# Reading mutations in a minibinder against a cyanobacterial rhodanese domain

The binder covers a two-part surface on its target, a rhodanese domain-containing protein from Cyanophyceae. One part is a patch of aromatic and aliphatic side chains. The other is more polar, where a histidine-bearing loop leads into a helix that starts with methionine and arginine. The binder's second helix lies across both.

Target sequence: MSLKPIDPAFSEITVEALRYYLQTQSAAGIQLLDVREPQEVEIAHLEGFENWPLSQFPQWSDTLSTRLDPHAETIVICHHGMRSAQMCQWLVQQGFTQVKNLVGGIDAYSLRVDPTIPRY

Starting binder: MTTEELKELREYVKRKLKRTKKILKEFQEGIYKHASITDEVVAKFEIAHLEEELEDIEEELERRKKEAQ

Computed backbone of the complex, before any changes:
């Protein structure tokens, strides 16, 4: 039996919806991942996000997969949403079932939600 | 960084992006007999990073062009 093509099982979340999550109790039990480089996190970051730099993927990927619950909601961010989309795809391939990519990244969050966060 | 230096960086990033995309295609075609799945994943992450860098460079160049008008 041949398998039909299936779209990736990750979805998108807007910066407005993320703000709602962070401002309510819904952040409890949500895995919040920031895949930017450490130098970018020094400039601007969102509270509650763990930093797992993609440049260091070979060093942390085994550790991350044992530290995270693949069935828990997972939200991934980067600067503009491109790096985090690739991470989301990888997480789905690892069996994660509730993966969301932040559209427009922290840059969009700074512009539309919290202008106190520096743009860079 | 001067505008000329930024244009040189743009061209460097474009060349690196082209090379990395070619390497990814070769991994996917099975040309590298000792390549691992990790190598393919790392190439995909690098491409995404270079695309964001290129976008940042293009935005800054456009900003400078508007300031000069």
């Amino acid at each position: 039996m041949s398998l039909k093509p299936i779209d990736p099982a990750f979805s998108e979340i807007t910066v407005e919806a993320l703000r709602y999550y962070l401002q309510t109790q819904s952040a409890a039990g949500i895995q919040l991942l920031d895949v930017r480089e450490p130098q970018e996190v020094e400039i601007a970051h969102l509270e509650g996000f763990e930093n797992w730099p993609l440049s260091q993927f070979p060093q942390w990927s085994d550790t991350l997969s044992t530290r995270l619950d693949p069935h828990a909601e997972t939200i991934v961010i980067c600067h503009h949403g491109m790096r985090s989309a690739q991470m989301c795809q990888w997480l789905v391939q690892q069996g994660f079932t509730q993966v969301k990519n932040l559209v427009g990244g922290i840059d969009a969050y700074s512009l539309r939600v919290d202008p106190t966060i520096p743009r860079y | 960084m001067t505008t000329e230096e930024l244009k040189e960086l743009r061209e460097y990033v474009k060349r690196k992006l082209k090379r990395t995309k070619k390497i990814l295609k070769e991994f996917q075609e099975g040309i590298y007999k000792h390549a691992s799945i990790t190598d393919e994943v790392v190439a995909k992450f690098e491409i995404a990073h270079l695309e964001e860098e290129l976008e940042d460079i293009e935005e800054e160049l456009e900003r400078r062009k508007k300031e000069a008008q």

All structures and outcomes here come from computation, and no affinity has been measured. Each mutant is built from and compared with the reference, the best design so far. Mutations always refer to the binder.

## F45L and A48E

Binder Phe45 nestles among target Leu54, Phe57, Gln86, Met87 and Trp90, while binder Ala48 meets target Arg83. What happens with leucine and glutamate in their places?

The mutant underperforms in silico and cannot be placed reliably on the target. Leucine may underfill the patch, or glutamate may crowd a tight spot.

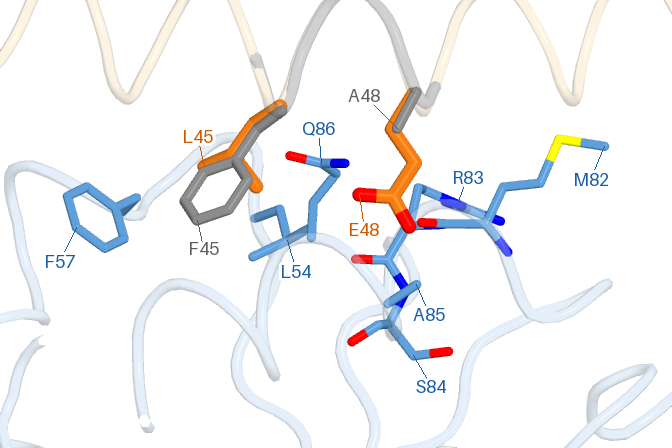
F45L and A48E are overlaid on the reference pose near target Phe57 and Arg83, with old side chains gray, new ones orange and target residues blue. Each close-up shows one of several predicted models, with close polar atoms joined by dashes; the text goes by what most predictions agree on, which may be fewer bonds.

## V41A and E51V

Binder Val41 rests against target Phe57 and Trp90, and binder Glu51 grazes target Met82. How do two smaller side chains fare?

Computed binding goes down sharply, leaving no dependable pose. Alanine probably covers the two aromatic rings poorly, though E51V may contribute.

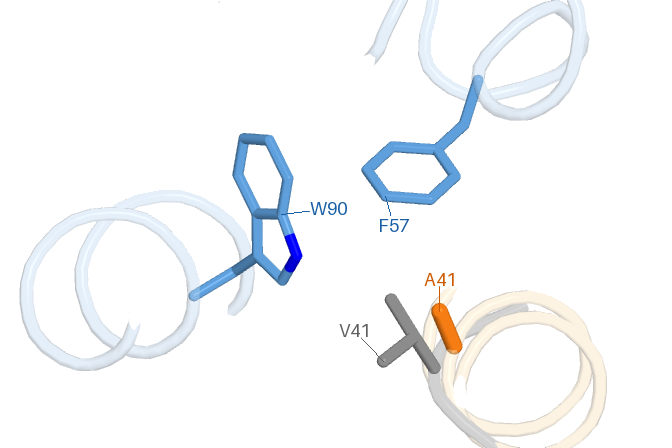
V41A is overlaid on the reference pose beside target Phe57 and Trp90.

## A48L, H49F and E52Y

Binder Ala48, His49 and Glu52 all touch target Arg83. Glu52 also forms a salt bridge with it and hydrogen-bonds to the backbone of target Met82 and Arg83. Can bulkier, greasier residues substitute?

The predicted effect is negative, and the binding arrangement is uncertain. Losing a carboxylate suited to both arginine and backbone amides is a plausible cause.

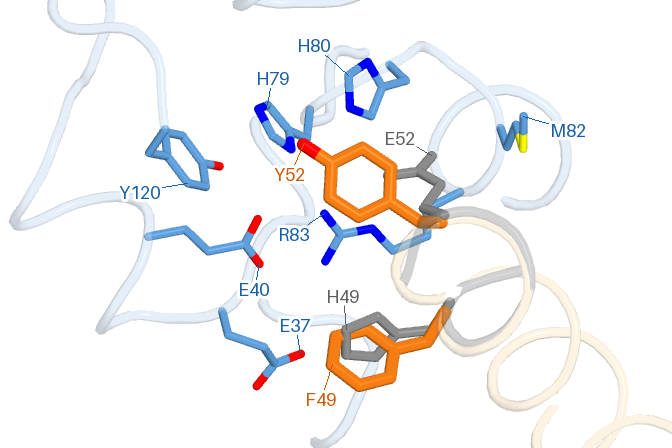
E52Y and H49F are superimposed on the reference pose near target His80 and Arg83.

## A48I and E52Y

Binder Ala48 and Glu52 both adjoin target Arg83. What if they change while binder His49 stays?

This mutant comes out far behind in the prediction, with no trustworthy placement. Keeping histidine evidently cannot offset the added bulk and lost charge.

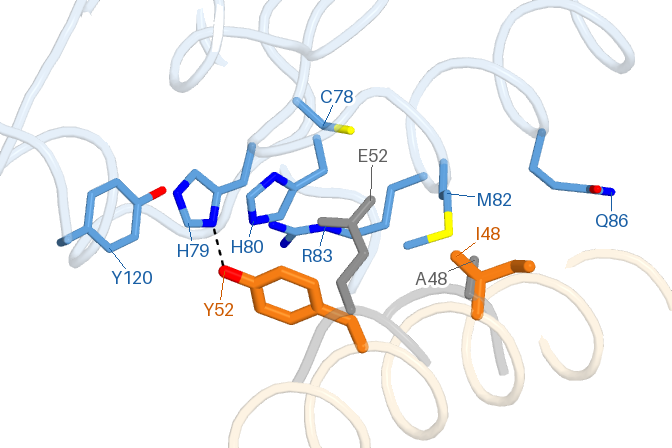
E52Y and A48I appear with target His80, Met82 and Arg83.

## H49E and E51W

Binder His49 leans on target Arg83, while binder Glu51 only brushes target Met82. What do an acid and a large ring do here?

Computed binding goes up, and this mutant becomes the reference. Binder Glu49 still touches target Arg83, and binder Trp51 skims target Leu3 and Met82. Charge attraction might help, but no new salt bridge appears, so the contacts leave the gain unexplained.

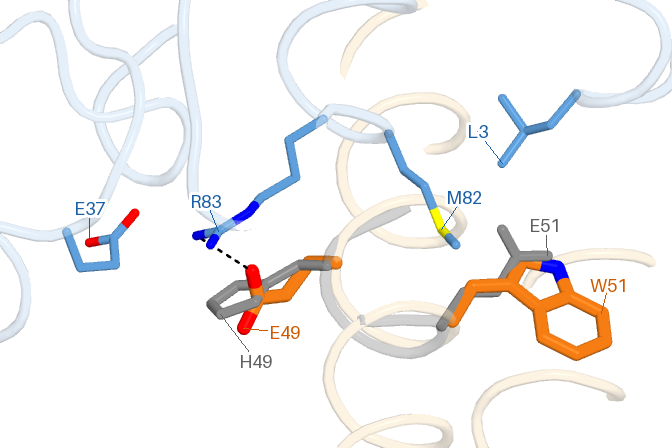
H49E and E51W appear with target Leu3, Met82 and Arg83.

## E29D, W51E and E55I

Glu29, in the binder's first helix, has no lasting target contact. Binder Trp51 and Glu55 lightly touch target Met82. How does changing all three turn out?

The mutant strongly outperforms the reference in silico and replaces it. Binder Glu51 now settles against target Met82, and binder Ile55 against target His80, whose backbone gains a hydrogen bond with binder Glu52. Isoleucine plausibly gives the histidine ring a nonpolar support, although its effect is not isolated. The gain comes despite binder Glu59 approaching the like-charged target Asp107.

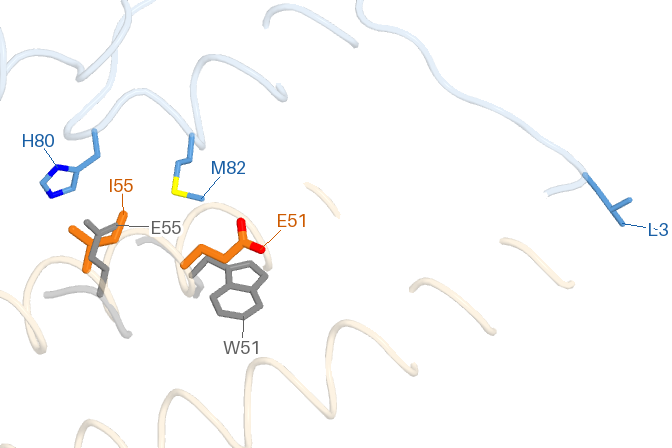
W51E and E55I appear with target Leu3, His80 and Met82.

## V41L and F45T

Binder Val41 and Phe45 share target Phe57. Can the first grow while the second shrinks?

The pair is expected to hurt badly, and no convincing complex emerges. Leucine's extra carbon probably cannot make up for a missing phenyl ring.

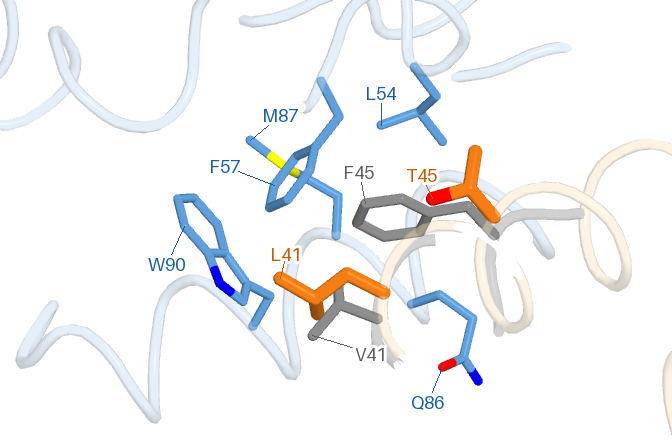
F45T and V41L are laid onto the reference pose near target Phe57 and Trp90.

## H34L and F45Q

His34, in a binder loop, makes no persistent contact, whereas binder Phe45 meets target Leu54, Phe57, Gln86 and Met87. What follows from replacing both?

Computed binding drops steeply, and the pose is unresolved. Polar glutamine in a largely hydrophobic patch is the likelier culprit.

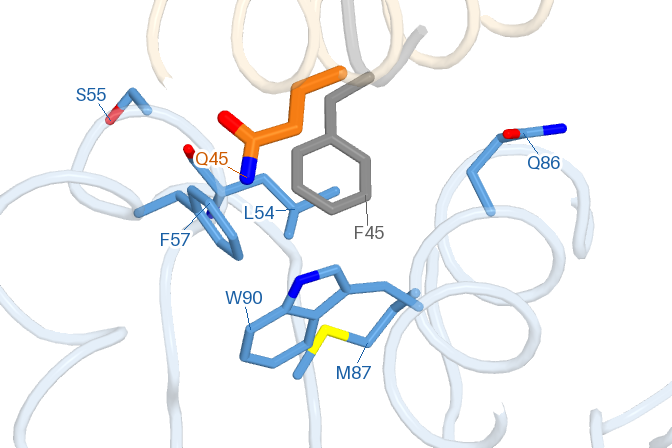
F45Q is overlaid on the reference pose among target Leu54, Phe57 and Met87.

## A48W and E51M

Binder Ala48 lies against target Met82 and Arg83, and binder Glu51 shares that methionine. What does more hydrophobic surface bring?

The predicted effect is strongly negative, with no reliable fit. Tryptophan may be too large where the helices approach closely.

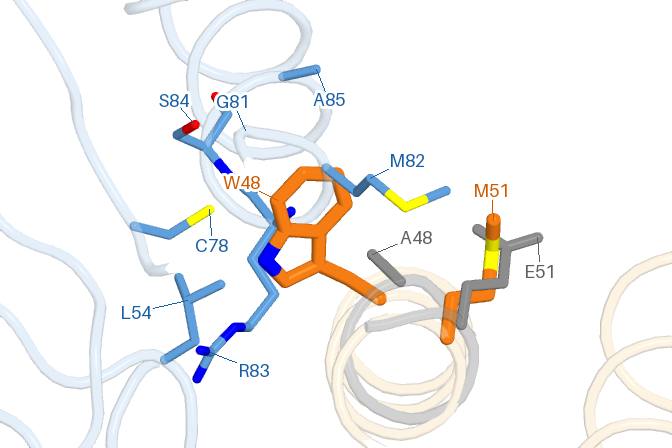
A48W and E51M are superimposed on the reference pose beside target Met82 and Arg83.

## V41N and F45R

Binder Val41 and Phe45 together cover target Phe57, Trp90 and their neighbors. Can polar residues serve here?

The mutant underperforms severely in silico and lacks a credible pose. Arginine can stack on aromatic rings, but burying both a charge and an amide probably costs too much.

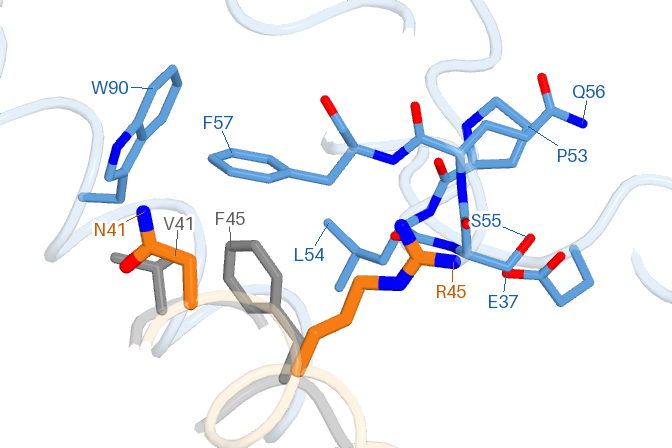
F45R and V41N are laid onto the reference pose near target Leu54, Phe57 and Trp90.

## E51D, E52A and D56P

Binder Glu51 touches target Met82, binder Glu52 hydrogen-bonds to the target backbone from His80 to Arg83, and binder Asp56 hydrogen-bonds to target His80. How does this trio of replacements fare?

It falls far behind in the prediction, without a settled placement. Alanine cannot make the glutamate's bonds, and proline may distort the helix.

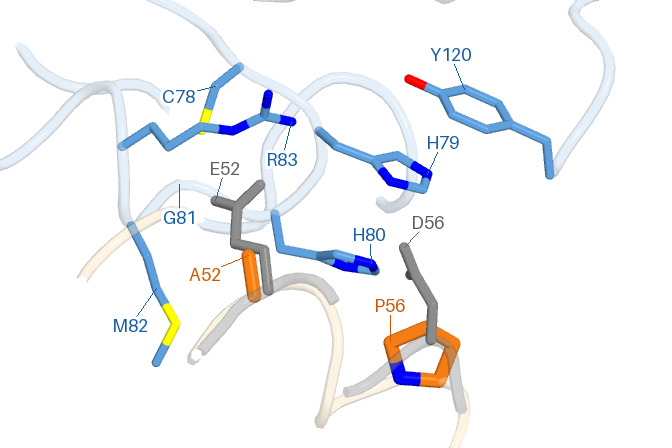
E52A and D56P appear with target His80, Gly81, Met82 and Arg83.

## A48D and D56L

Binder Ala48 faces target Met82 and Arg83, and binder Asp56 bonds to target His80. What if the aspartate moves to position 48, leaving leucine behind?

Computed binding goes down substantially, and the geometry is uncertain. Aspartate may be poorly accommodated despite the nearby arginine, while leucine's side chain cannot hydrogen-bond.

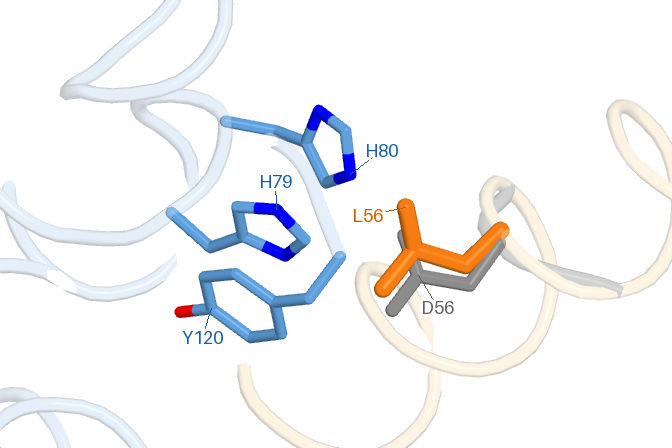
D56L is overlaid on the reference pose beside target His79, His80 and Tyr120.

## E40L and E49H

Binder Glu40 has no stable target partner, and binder Glu49 contacts target Arg83. What comes of adding leucine and restoring histidine?

The mutant comes out ahead in the prediction, so both mutations carry forward. Binder His49 keeps the contact with target Arg83 and adds a hydrogen bond, which may explain the gain. Binder Leu40 stays off the interface but could stabilize the helix.

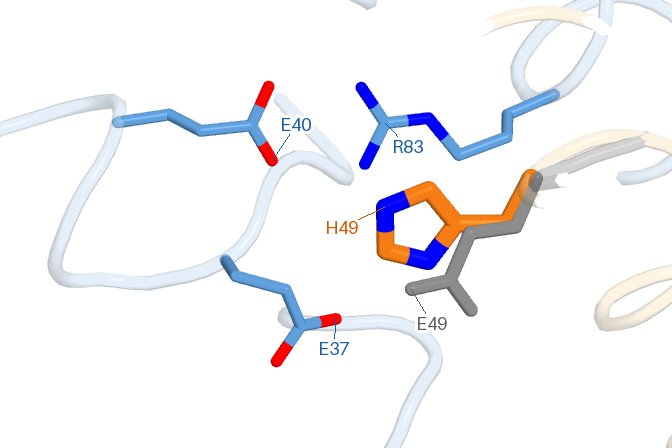
E49H appears with target Glu37, Glu40 and Arg83.

## V41M and E51Q

Binder Val41 meets target Phe57 and Trp90, and binder Glu51 meets target Met82. Do these fairly conservative swaps matter?

Together they are expected to hurt. Binder Met41 still reaches both rings, but binder Gln51 only grazes target Met82. That looser contact, or methionine's flexibility, may be responsible.

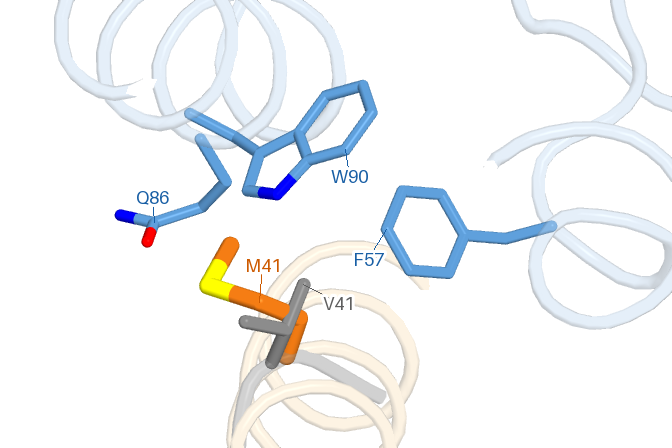
V41M appears with target Phe57, Gln86 and Trp90.

## A48G and E53L

Binder Ala48 presents its methyl group to target Met82 and Arg83, while binder Glu53 has no regular contact. What do glycine and leucine change?

The predicted effect is large and negative. Binder Gly48 only skims target Met82, Arg83 and Gln86. Binder Ile55 gains contact with target Met82, but binder Val42 leaves target Pro58, and binder His49 and Asp56 lose hydrogen bonds to target Arg83 and His79, respectively. Such scattered losses suggest a loosened or shifted helix.

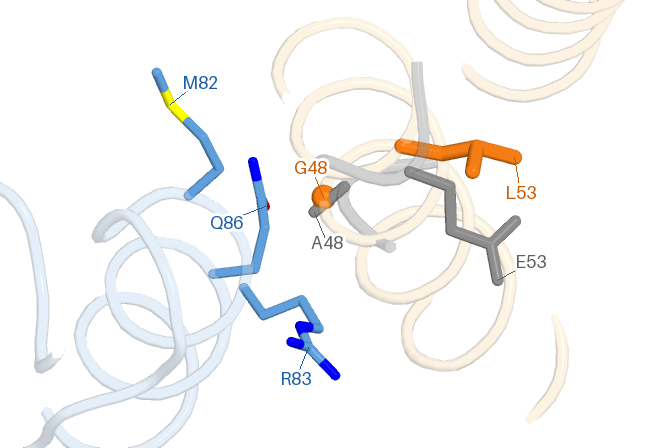
A48G and E53L appear with target Met82, Arg83 and Gln86.

## E52K, I55T and D56N

Binder Glu52 pairs with target Arg83, binder Ile55 supports target His80, and binder Asp56 bonds to target His79 and His80. How does a more positive stretch behave?

Computed binding plunges, and no clear pose remains. Lysine probably repels the arginine, though the other mutations could add to the loss.

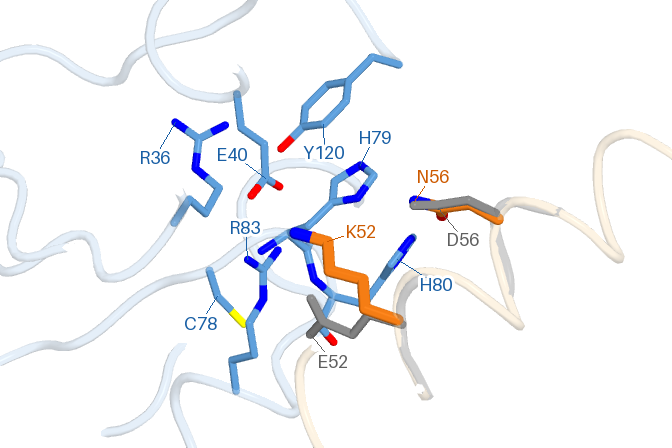
E52K and D56N are superimposed on the reference pose near target His79, His80 and Arg83.

## F45K, A48G and I57V

Binder Phe45 occupies the hydrophobic patch, binder Ala48 adjoins target Met82 and Arg83, and binder Ile57 has no consistent target contact. What results when all three change?

The mutant underperforms by a wide margin in silico and cannot be positioned with confidence. A buried charge and a more flexible helix are both plausible penalties.

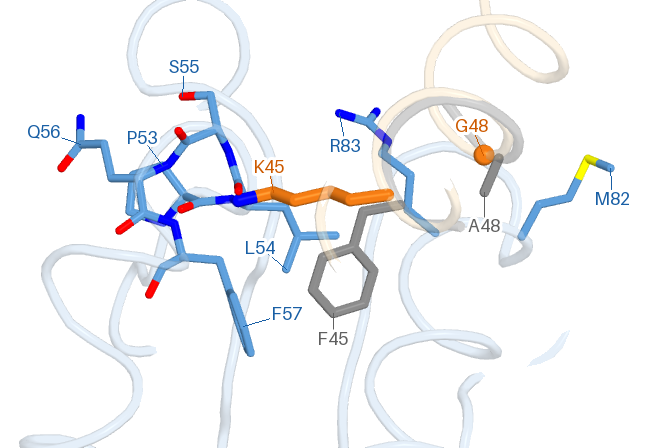
F45K and A48G are laid onto the reference pose near target Phe57, Met82 and Arg83.

## V41A, F45M and E59Y

Binder Val41 and Phe45 both touch target Phe57, while binder Glu59 just reaches target Arg119. Can the first two be trimmed as the third gains a ring?

The combination is expected to hurt greatly, and it yields no dependable complex. The distant tyrosine probably cannot repay the lost hydrophobic packing.

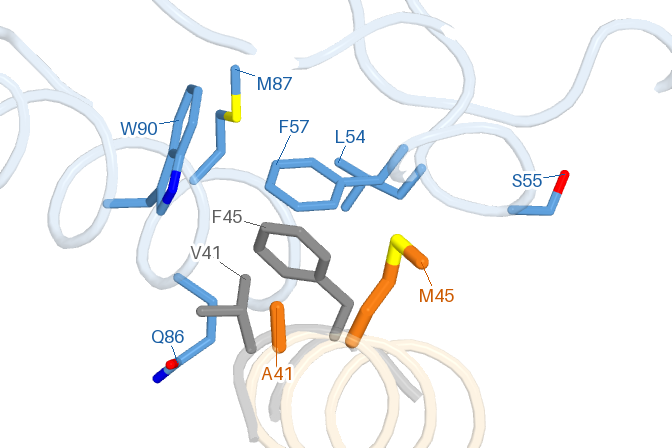
F45M and V41A are overlaid on the reference pose among target Phe57, Met87 and Trp90.

## What this target wants from a binder

The best design overall is the reference reached with E40L and E49H. It differs from the start by E29D, E40L and E55I, comes out far ahead of it in the prediction, and has a confidently modelled interface.

Final binder: MTTEELKELREYVKRKLKRTKKILKEFQDGIYKHASITDLVVAKFEIAHLEEELIDIEEELERRKKEAQ

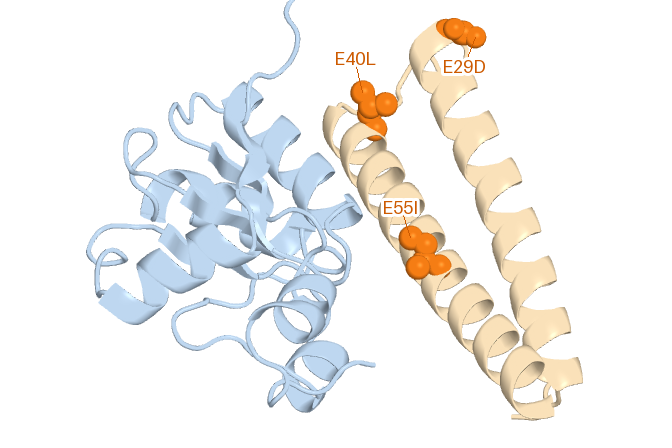
The final complex shows the target in pale blue and the binder in pale orange, with side chains that differ from the start as orange spheres.

The predictions favor one helix that serves both parts of the surface. At the hydrophobic end, they favor aromatic Phe45 and compact, branched Val41 on the binder, flanked by Thr38 and Val42. In the middle, binder Ala48 appears to be the size that fits against target Met82 and Arg83, while binder positions 49 and 51 tolerate some variation.

At the polar end, they favor binder Glu52 for target Arg83 and the adjoining backbone, nonpolar binder Ile55 against target His80, and binder Asp56 for hydrogen bonds to target His79 and His80.

Every mutant that alters binder position 41, 45, 48, 52 or 56 loses computed binding, although none of these mutations is tested alone. The predictions therefore argue against shrinking the hydrophobic anchors or making them polar, putting bulk, charge or glycine at position 48, and removing the acids that face the histidine loop.